Reshaping a nanobody against the UPF0235 protein A2Z48_08370

The surface covered by this nanobody was made up of two helical stretches and the loops beside them, on the bacterial UPF0235 protein A2Z48_08370. All structures were computed rather than measured, as was every verdict on whether a swap strengthened, weakened or maintained binding.

Target: MLHVEMGTVTVRVVPRAGRTVVEAGPNGIQVRVRAAPEGGRATEEARRAIASTLGVAPSAVRLVRGATARIKVFAIDGLTADDLRVRLGGT

Starting nanobody: QVQLVESGGGLVQAGGSLRLSCAASGSTFSSKGMGWYRQAPGKQRELVAAITSGGTANYADSVKGRFTLSRDNAKNTVYLQMNSLKPEDTAVYYCNVGGYSGYWGQGTQVTVSS

Backbone model:
Amino acid sequence: MLHVEMGTVTVRVVPRAGRTVVEAGPNGIQVRVRAAPEGGRATEEARRAIASTLGVAPSAVRLVRGATARIKVFAIDGLTADDLRVRLGGT
Amino acid sequence: QVQLVESGGGLVQAGGSLRLSCAASGSTFSSKGMGWYRQAPGKQRELVAAITSGGTANYADSVKGRFTLSRDNAKNTVYLQMNSLKPEDTAVYYCNVGGYSGYWGQGTQVTVSS
């Protein structure tokens, strides 16, 4: 009967970067990806980078808003909003 | 499958220190993030420290400056060094990989007396 809680994280995706990295900063969380923005490739790389950073399966991370925007919202199955705040170091 | 075993809990006076260990079998921590949670009687389980797959450790405000999380990849073990312990730190401490639906250890009791 216990449902798995789900938190969300808002990130800025920076495509065509020299490396893939998830960074917490003063302006929030930024995900640099190598992929170009076209064809959903930057979004998919960002999704996998978030999953890896958090230590969850890729299927636990889903895009819920911002398919065509650099500001994206991802839902993470199995982590609360408070968990995400601690794990990613953001405010 | 992954098995997580916590150890290092016990009874300690306020101001004291303990070091908790979480040893993993079946898989490694080096490719995964992990978290230390605690649950006091009558309270919800809360995340107190976590390390990302990239190696960055972050802490809940209630333990910042007192707790330090470290990793020994050769031993497939993570450690939580707890200093300046307070009665409020009394709880069962759990190691976790993969979030609430992932893998949990059995827990280790930490009791801090005044």

Residues are numbered sequentially along each chain, not by an antibody scheme. On one target helix, D83, V86 and R87 met the binder's framework residues Y37 and L47, while binder A50, N58 and N96 also converged on R87. On the other, target S52 and T53 met S53 and T52 of CDR2. In CDR3, Y100 rested on the target's loop residue G78, with a hydrogen bond between their backbones. Each step was compared with the working design, the best so far.

Step 1 paired G98A with Y100H in CDR3 and ranked worse. Binder G98 had grazed target G55 and V56, where even a methyl group might be crowded, and histidine offered G78 a smaller ring. The variant had no reliable pose, so its new contacts were unknown.

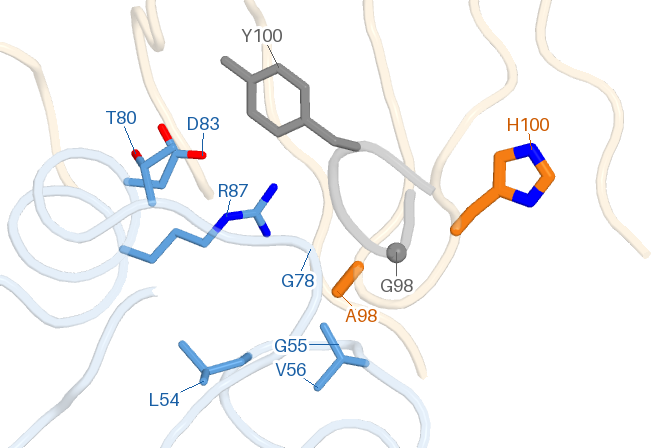
G98A and Y100H overlaid on the earlier pose near target G55, V56 and G78, with old side chains gray, new ones orange and target residues blue. Only one of the repeated predictions is pictured each time, with dashes for its possible hydrogen bonds; a bond that most other predictions lack is treated as absent in the text.

Step 2, G33Q with S53L, lowered predicted affinity. Glutamine added length in CDR1 close to target G55, and leucine lacked the hydroxyl with which binder S53 could bond to target S52. Either might explain why no dependable pose emerged.

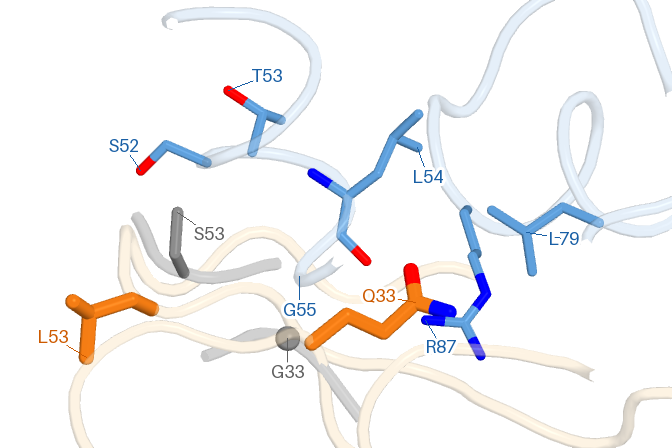
G33Q and S53L overlaid near target S52, T53 and G55.

K32S, A50E, G99F and Y100N came together in step 3, which ranked worse. Binder K32 and G99 had made only glancing contacts, while A50 lay against target R87. Glutamate could in principle pair with that arginine, but the model could not place this variant confidently, and no swap could be singled out.

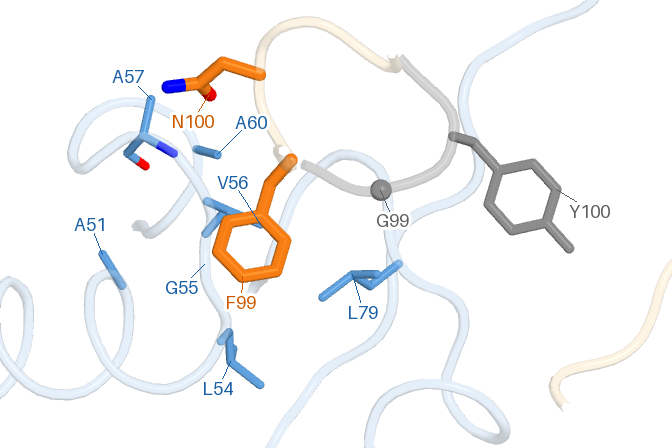
G99F and Y100N overlaid near target G55, V56 and L79.

For step 4, with S53T, N96Q, Y100F and S101R, predicted affinity was lower and the pose uncertain. Binder S101 had no stable contact to lose, and the other swaps were conservative. Still, lengthening N96 could have misplaced the amide that bonded to target R87.

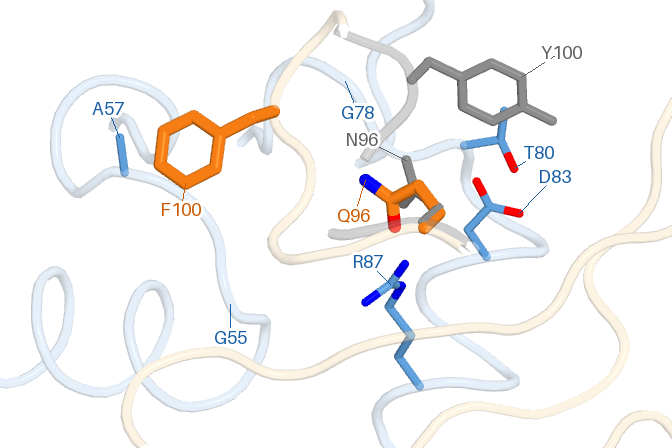
N96Q and Y100F overlaid near target G78, D83 and R87.

Step 5 introduced G98S and G99T and ranked worse, with no trustworthy pose. These CDR3 glycines had skimmed the target, G98 at G55 and V56, and G99 at G78, L79 and R87. Glycine allows unusual backbone angles, so replacing both may have reshaped the loop.

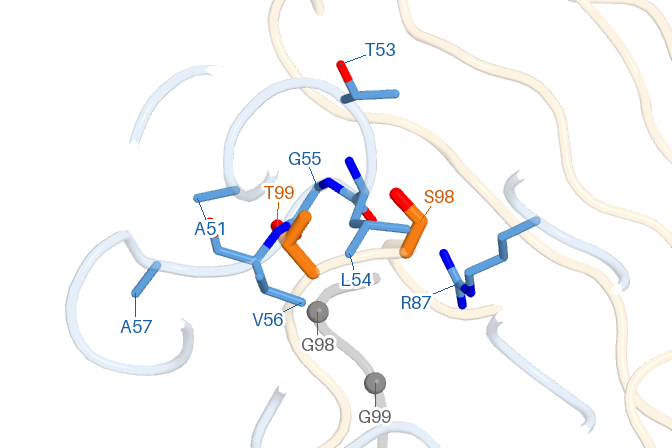
G98S and G99T overlaid near target G55, V56 and R87.

G33N and S53Y, in step 6, gave lower predicted affinity and left the placement unresolved. Both added bulk, one beside target G55 and the other where a small serine had bonded to target S52, so crowding was plausible.

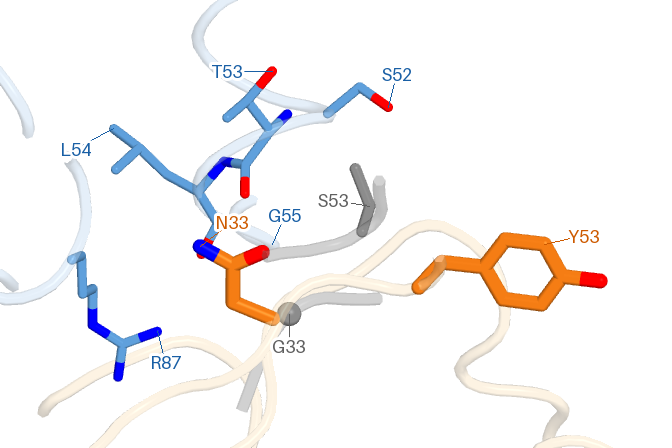
G33N and S53Y overlaid near target S52, T53 and G55.

Step 7 combined A50P with S53L and ranked worse. Proline can distort a strand, here one that supported target R87, and leucine again removed the hydroxyl facing target S52. Without a credible pose, the two effects could not be separated.

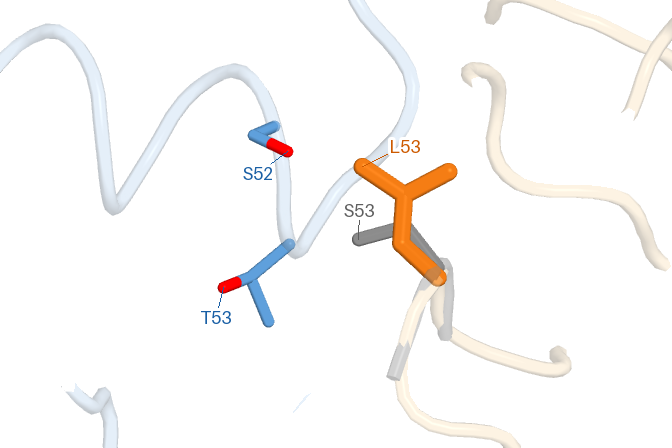
S53L overlaid near target S52 and T53.

With N58P and Y100Q in step 8, predicted affinity fell. Binder N58 had bonded to the backbone of target R87 and touched G89. Proline could not donate that bond, and glutamine gave up the ring over target G78. No firm pose was found, and the starting sequence remained the working design.

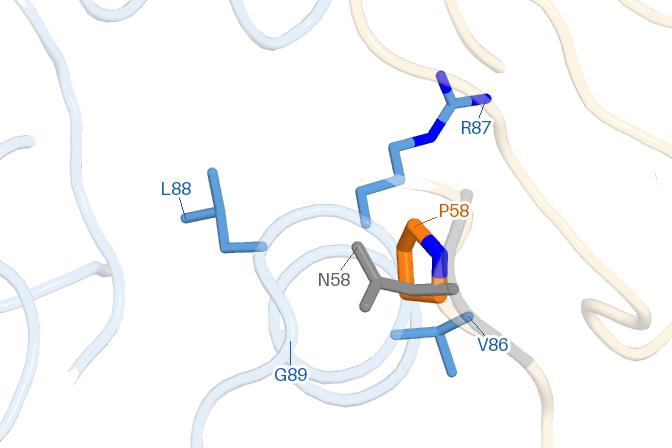
N58P overlaid near target V86, R87 and G89.

Step 9 brought G33A and Y59V, and ranked far better. Where the binder's glycine had only brushed target G55, alanine now nestled against target L54. Binder position 59 barely reached target V86 either way, and N58 lost its hold on target R87 and G89. A methyl group meeting a leucine was the likeliest visible benefit, although neither swap was tried alone. Both were carried forward.

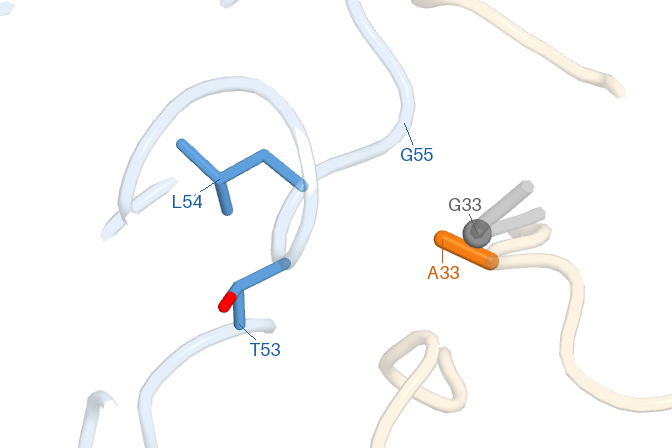
G33A beside target T53, L54 and G55.

In step 10, T52Y and Y100F made predicted affinity far lower, with no reliable pose. Binder T52 had fitted against target T53, perhaps too snugly to admit a ring. Binder Y100, by now touching target M1 as well as G78, lost only its hydroxyl.

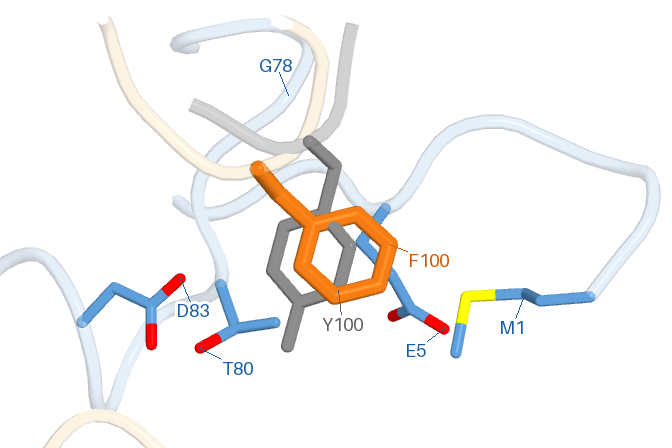
Y100F overlaid near target M1, G78 and D83.

A50I with Y100E, step 11, ranked far worse and could not be placed with confidence. Isoleucine may have crowded target R87, which alanine had touched. Glutamate traded the ring on target M1 and G78 for a negative charge near target D83, a possible source of repulsion.

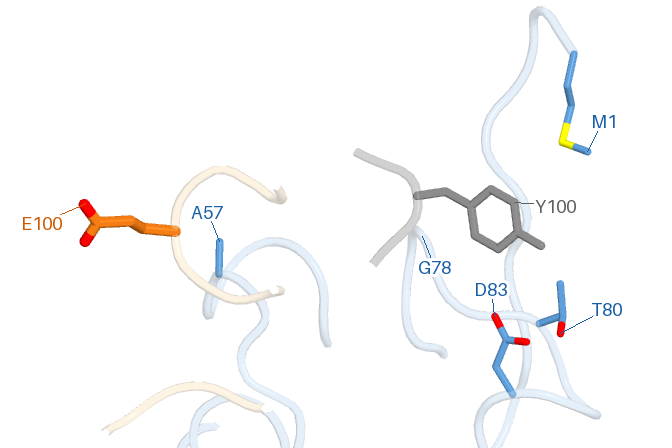
Y100E overlaid near target M1, G78 and D83.

Step 12 tried G54Q and S101T, and predicted affinity was higher. Neither binder position had held a stable contact. Q54 now reached from CDR2 to lie against target V21, V22 and T53, hydrogen bonding to T53 and the backbone of V22, while T101 merely grazed target G78. The long, polar glutamine therefore seemed the larger contributor. Both swaps joined the working design.

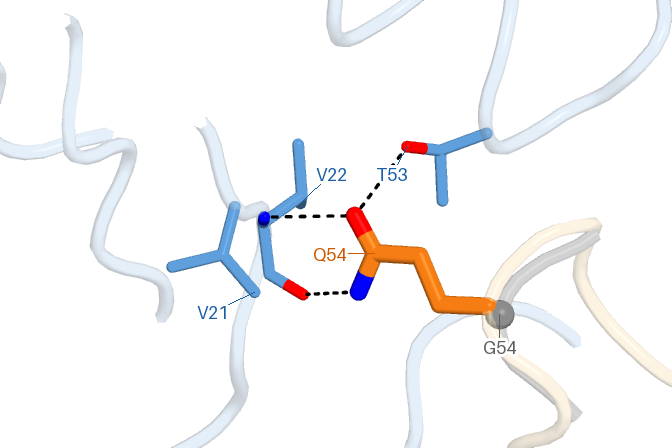
G54Q beside target V21, V22 and T53.

Step 13 bundled G35D, S53N, G99A and Y100K, and ranked far worse. Binder S53 had bonded to the target backbone at S52 and T53, G99 had skimmed the G78 loop, and Y100 had rested on target V4 and G78. Aspartate may have fitted poorly at binder position 35, close to target R87, but the uncertain pose left the cause open.

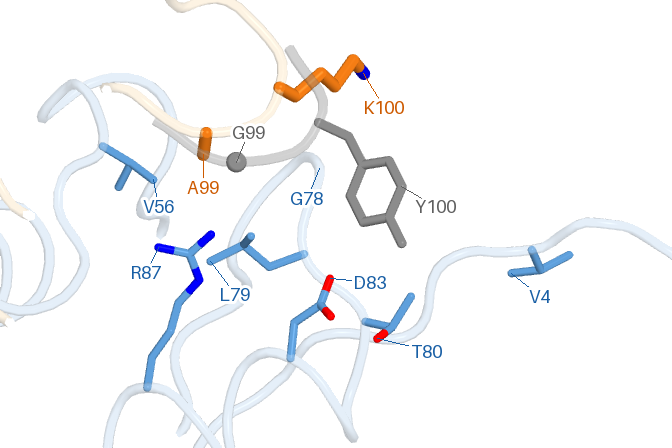
Y100K and G99A near target G78, L79 and D83.

After N58Y and Y100G in step 14, predicted affinity was far lower and no convincing pose remained. Tyrosine added a large ring where binder N58 had lightly touched target V86 through G89. Glycine removed the side chain covering target V4 and G78, and may have loosened the backbone bond to G78.

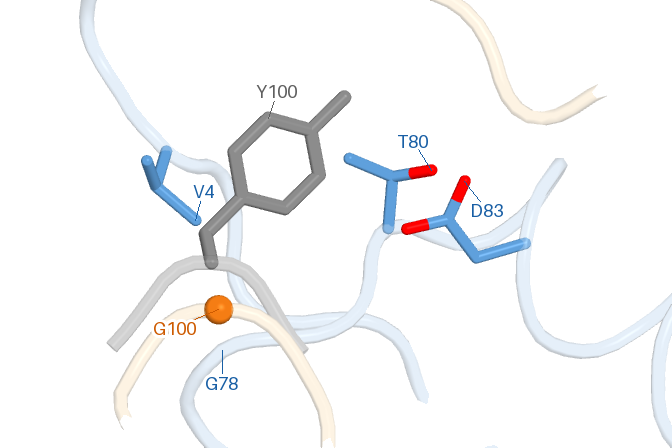
Y100G overlaid near target V4, G78 and T80.

Step 15 combined S31D, S53T, G99N and Y100R, and ranked better. Binder R100 kept the backbone bond to target G78, lay against E5, G78 and T80, and formed a salt bridge with D83. Arginine plausibly suited this acidic patch, though the lysine variant of step 13 showed that a positive charge did not guarantee a gain. Binder N99 turned a glancing contact into packing on target V56, G78 and L79, and bonded to the backbone of D77. Neighboring G98 gained a backbone hydrogen bond to target R87.

In CDR2, binder T53 kept the serine's bonds and added packing and further hydrogen bonding with target T53, while Q54 let go of target V21 and V22. Binder position 31 remained without a stable contact. All four swaps were kept, with the credit shared. S53T had also appeared in step 4, a reminder that a ranking applied to the whole combination.

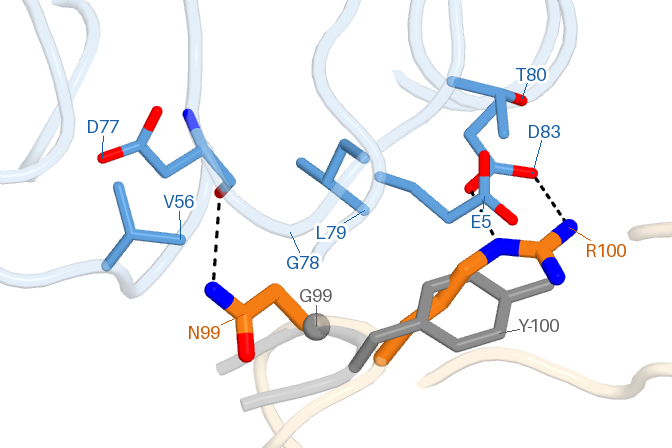
Y100R and G99N beside target E5, V56, D77, G78 and D83.

M34E and N58Y, in step 16, ranked far worse. Binder N58 had regained its bond to the backbone of target R87, and tyrosine exchanged it for packing on V86 and G89. E34 lost methionine's faint touch on R87 and put a charge at a position usually buried in the nanobody's core. Binder A33 gained packing and a backbone bond with target G55, but L47 and A50 came off target R87, and T52 off target T53. The binder seemed to have shifted away from both helices.

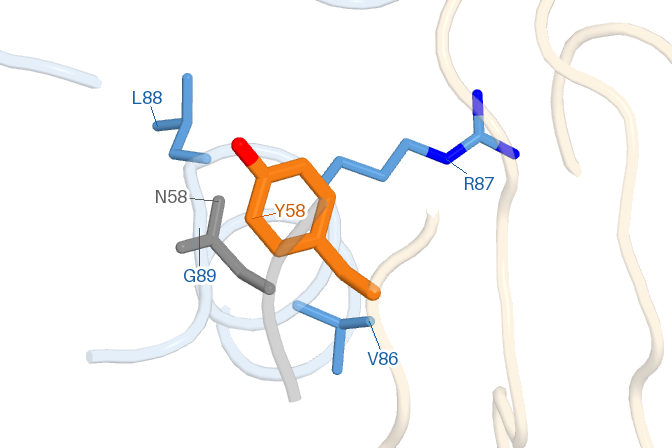
N58Y beside target V86, R87 and G89.

Step 17 made the swaps A33S, T52I, N99G and T101D, and predicted affinity was far lower. Binder S33 bonded to target G55 and R87, and I52 packed against R87 instead of target T53. However, G99 gave up the asparagine's packing and its bond to target D77, and D101 lost threonine's contact with target M1, only grazing D77 and G78. Binder Y37 also lost a bond to R87, and binder T53 lost packing and its backbone-to-backbone bond with target T53. The new bonds apparently could not offset these losses.

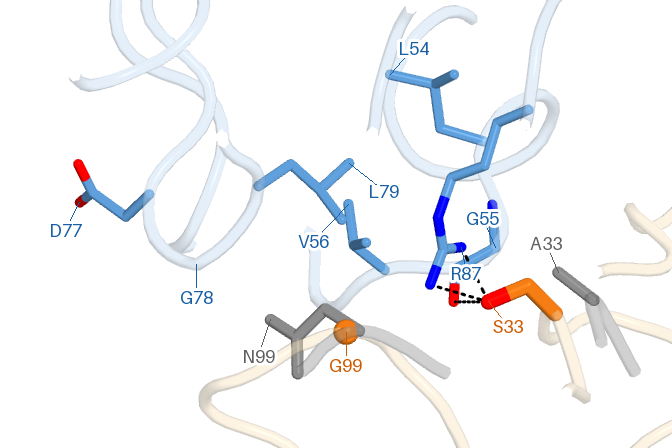
N99G and A33S beside target G55, V56, D77, L79 and R87.

The best design overall came from step 15 and carried S31D, G33A, S53T, G54Q, Y59V, G99N, Y100R and S101T. It ranked far better than the start, and its interface was predicted with confidence.

Final nanobody: QVQLVESGGGLVQAGGSLRLSCAASGSTFSDKAMGWYRQAPGKQRELVAAITTQGTANVADSVKGRFTLSRDNAKNTVYLQMNSLKPEDTAVYYCNVGNRTGYWGQGTQVTVSS

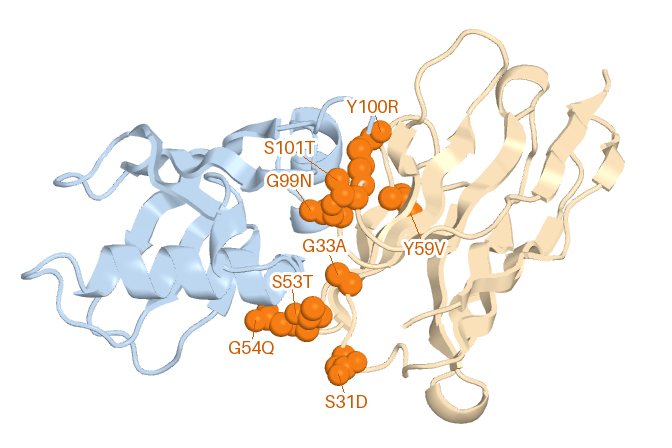
The final complex, with the target pale blue, the binder pale orange and side chains that differ from the start as orange spheres.

The predictions favored a binder that surrounded target D83 and R87, with Y37 bonding to both, L47 and a small A50 packing against R87, and N58, N96 and the G98 backbone supplying hydrogen bonds to it. At the other helix, around target S52 and T53, they favored compact threonines at binder positions 52 and 53, a long polar glutamine at 54 and a small alanine at 33. Along the target's D77 to T80 loop, they favored asparagine at binder position 99 and arginine at 100, keeping the backbone bond to G78 while reaching D83.

What the predictions disfavored was less certain, because swaps always came in groups. Lower-ranking designs included those with anything larger than alanine at binder position 33 or 50, large hydrophobic side chains at 52 or 53, proline or tyrosine at 58, and glutamate or glycine at 100.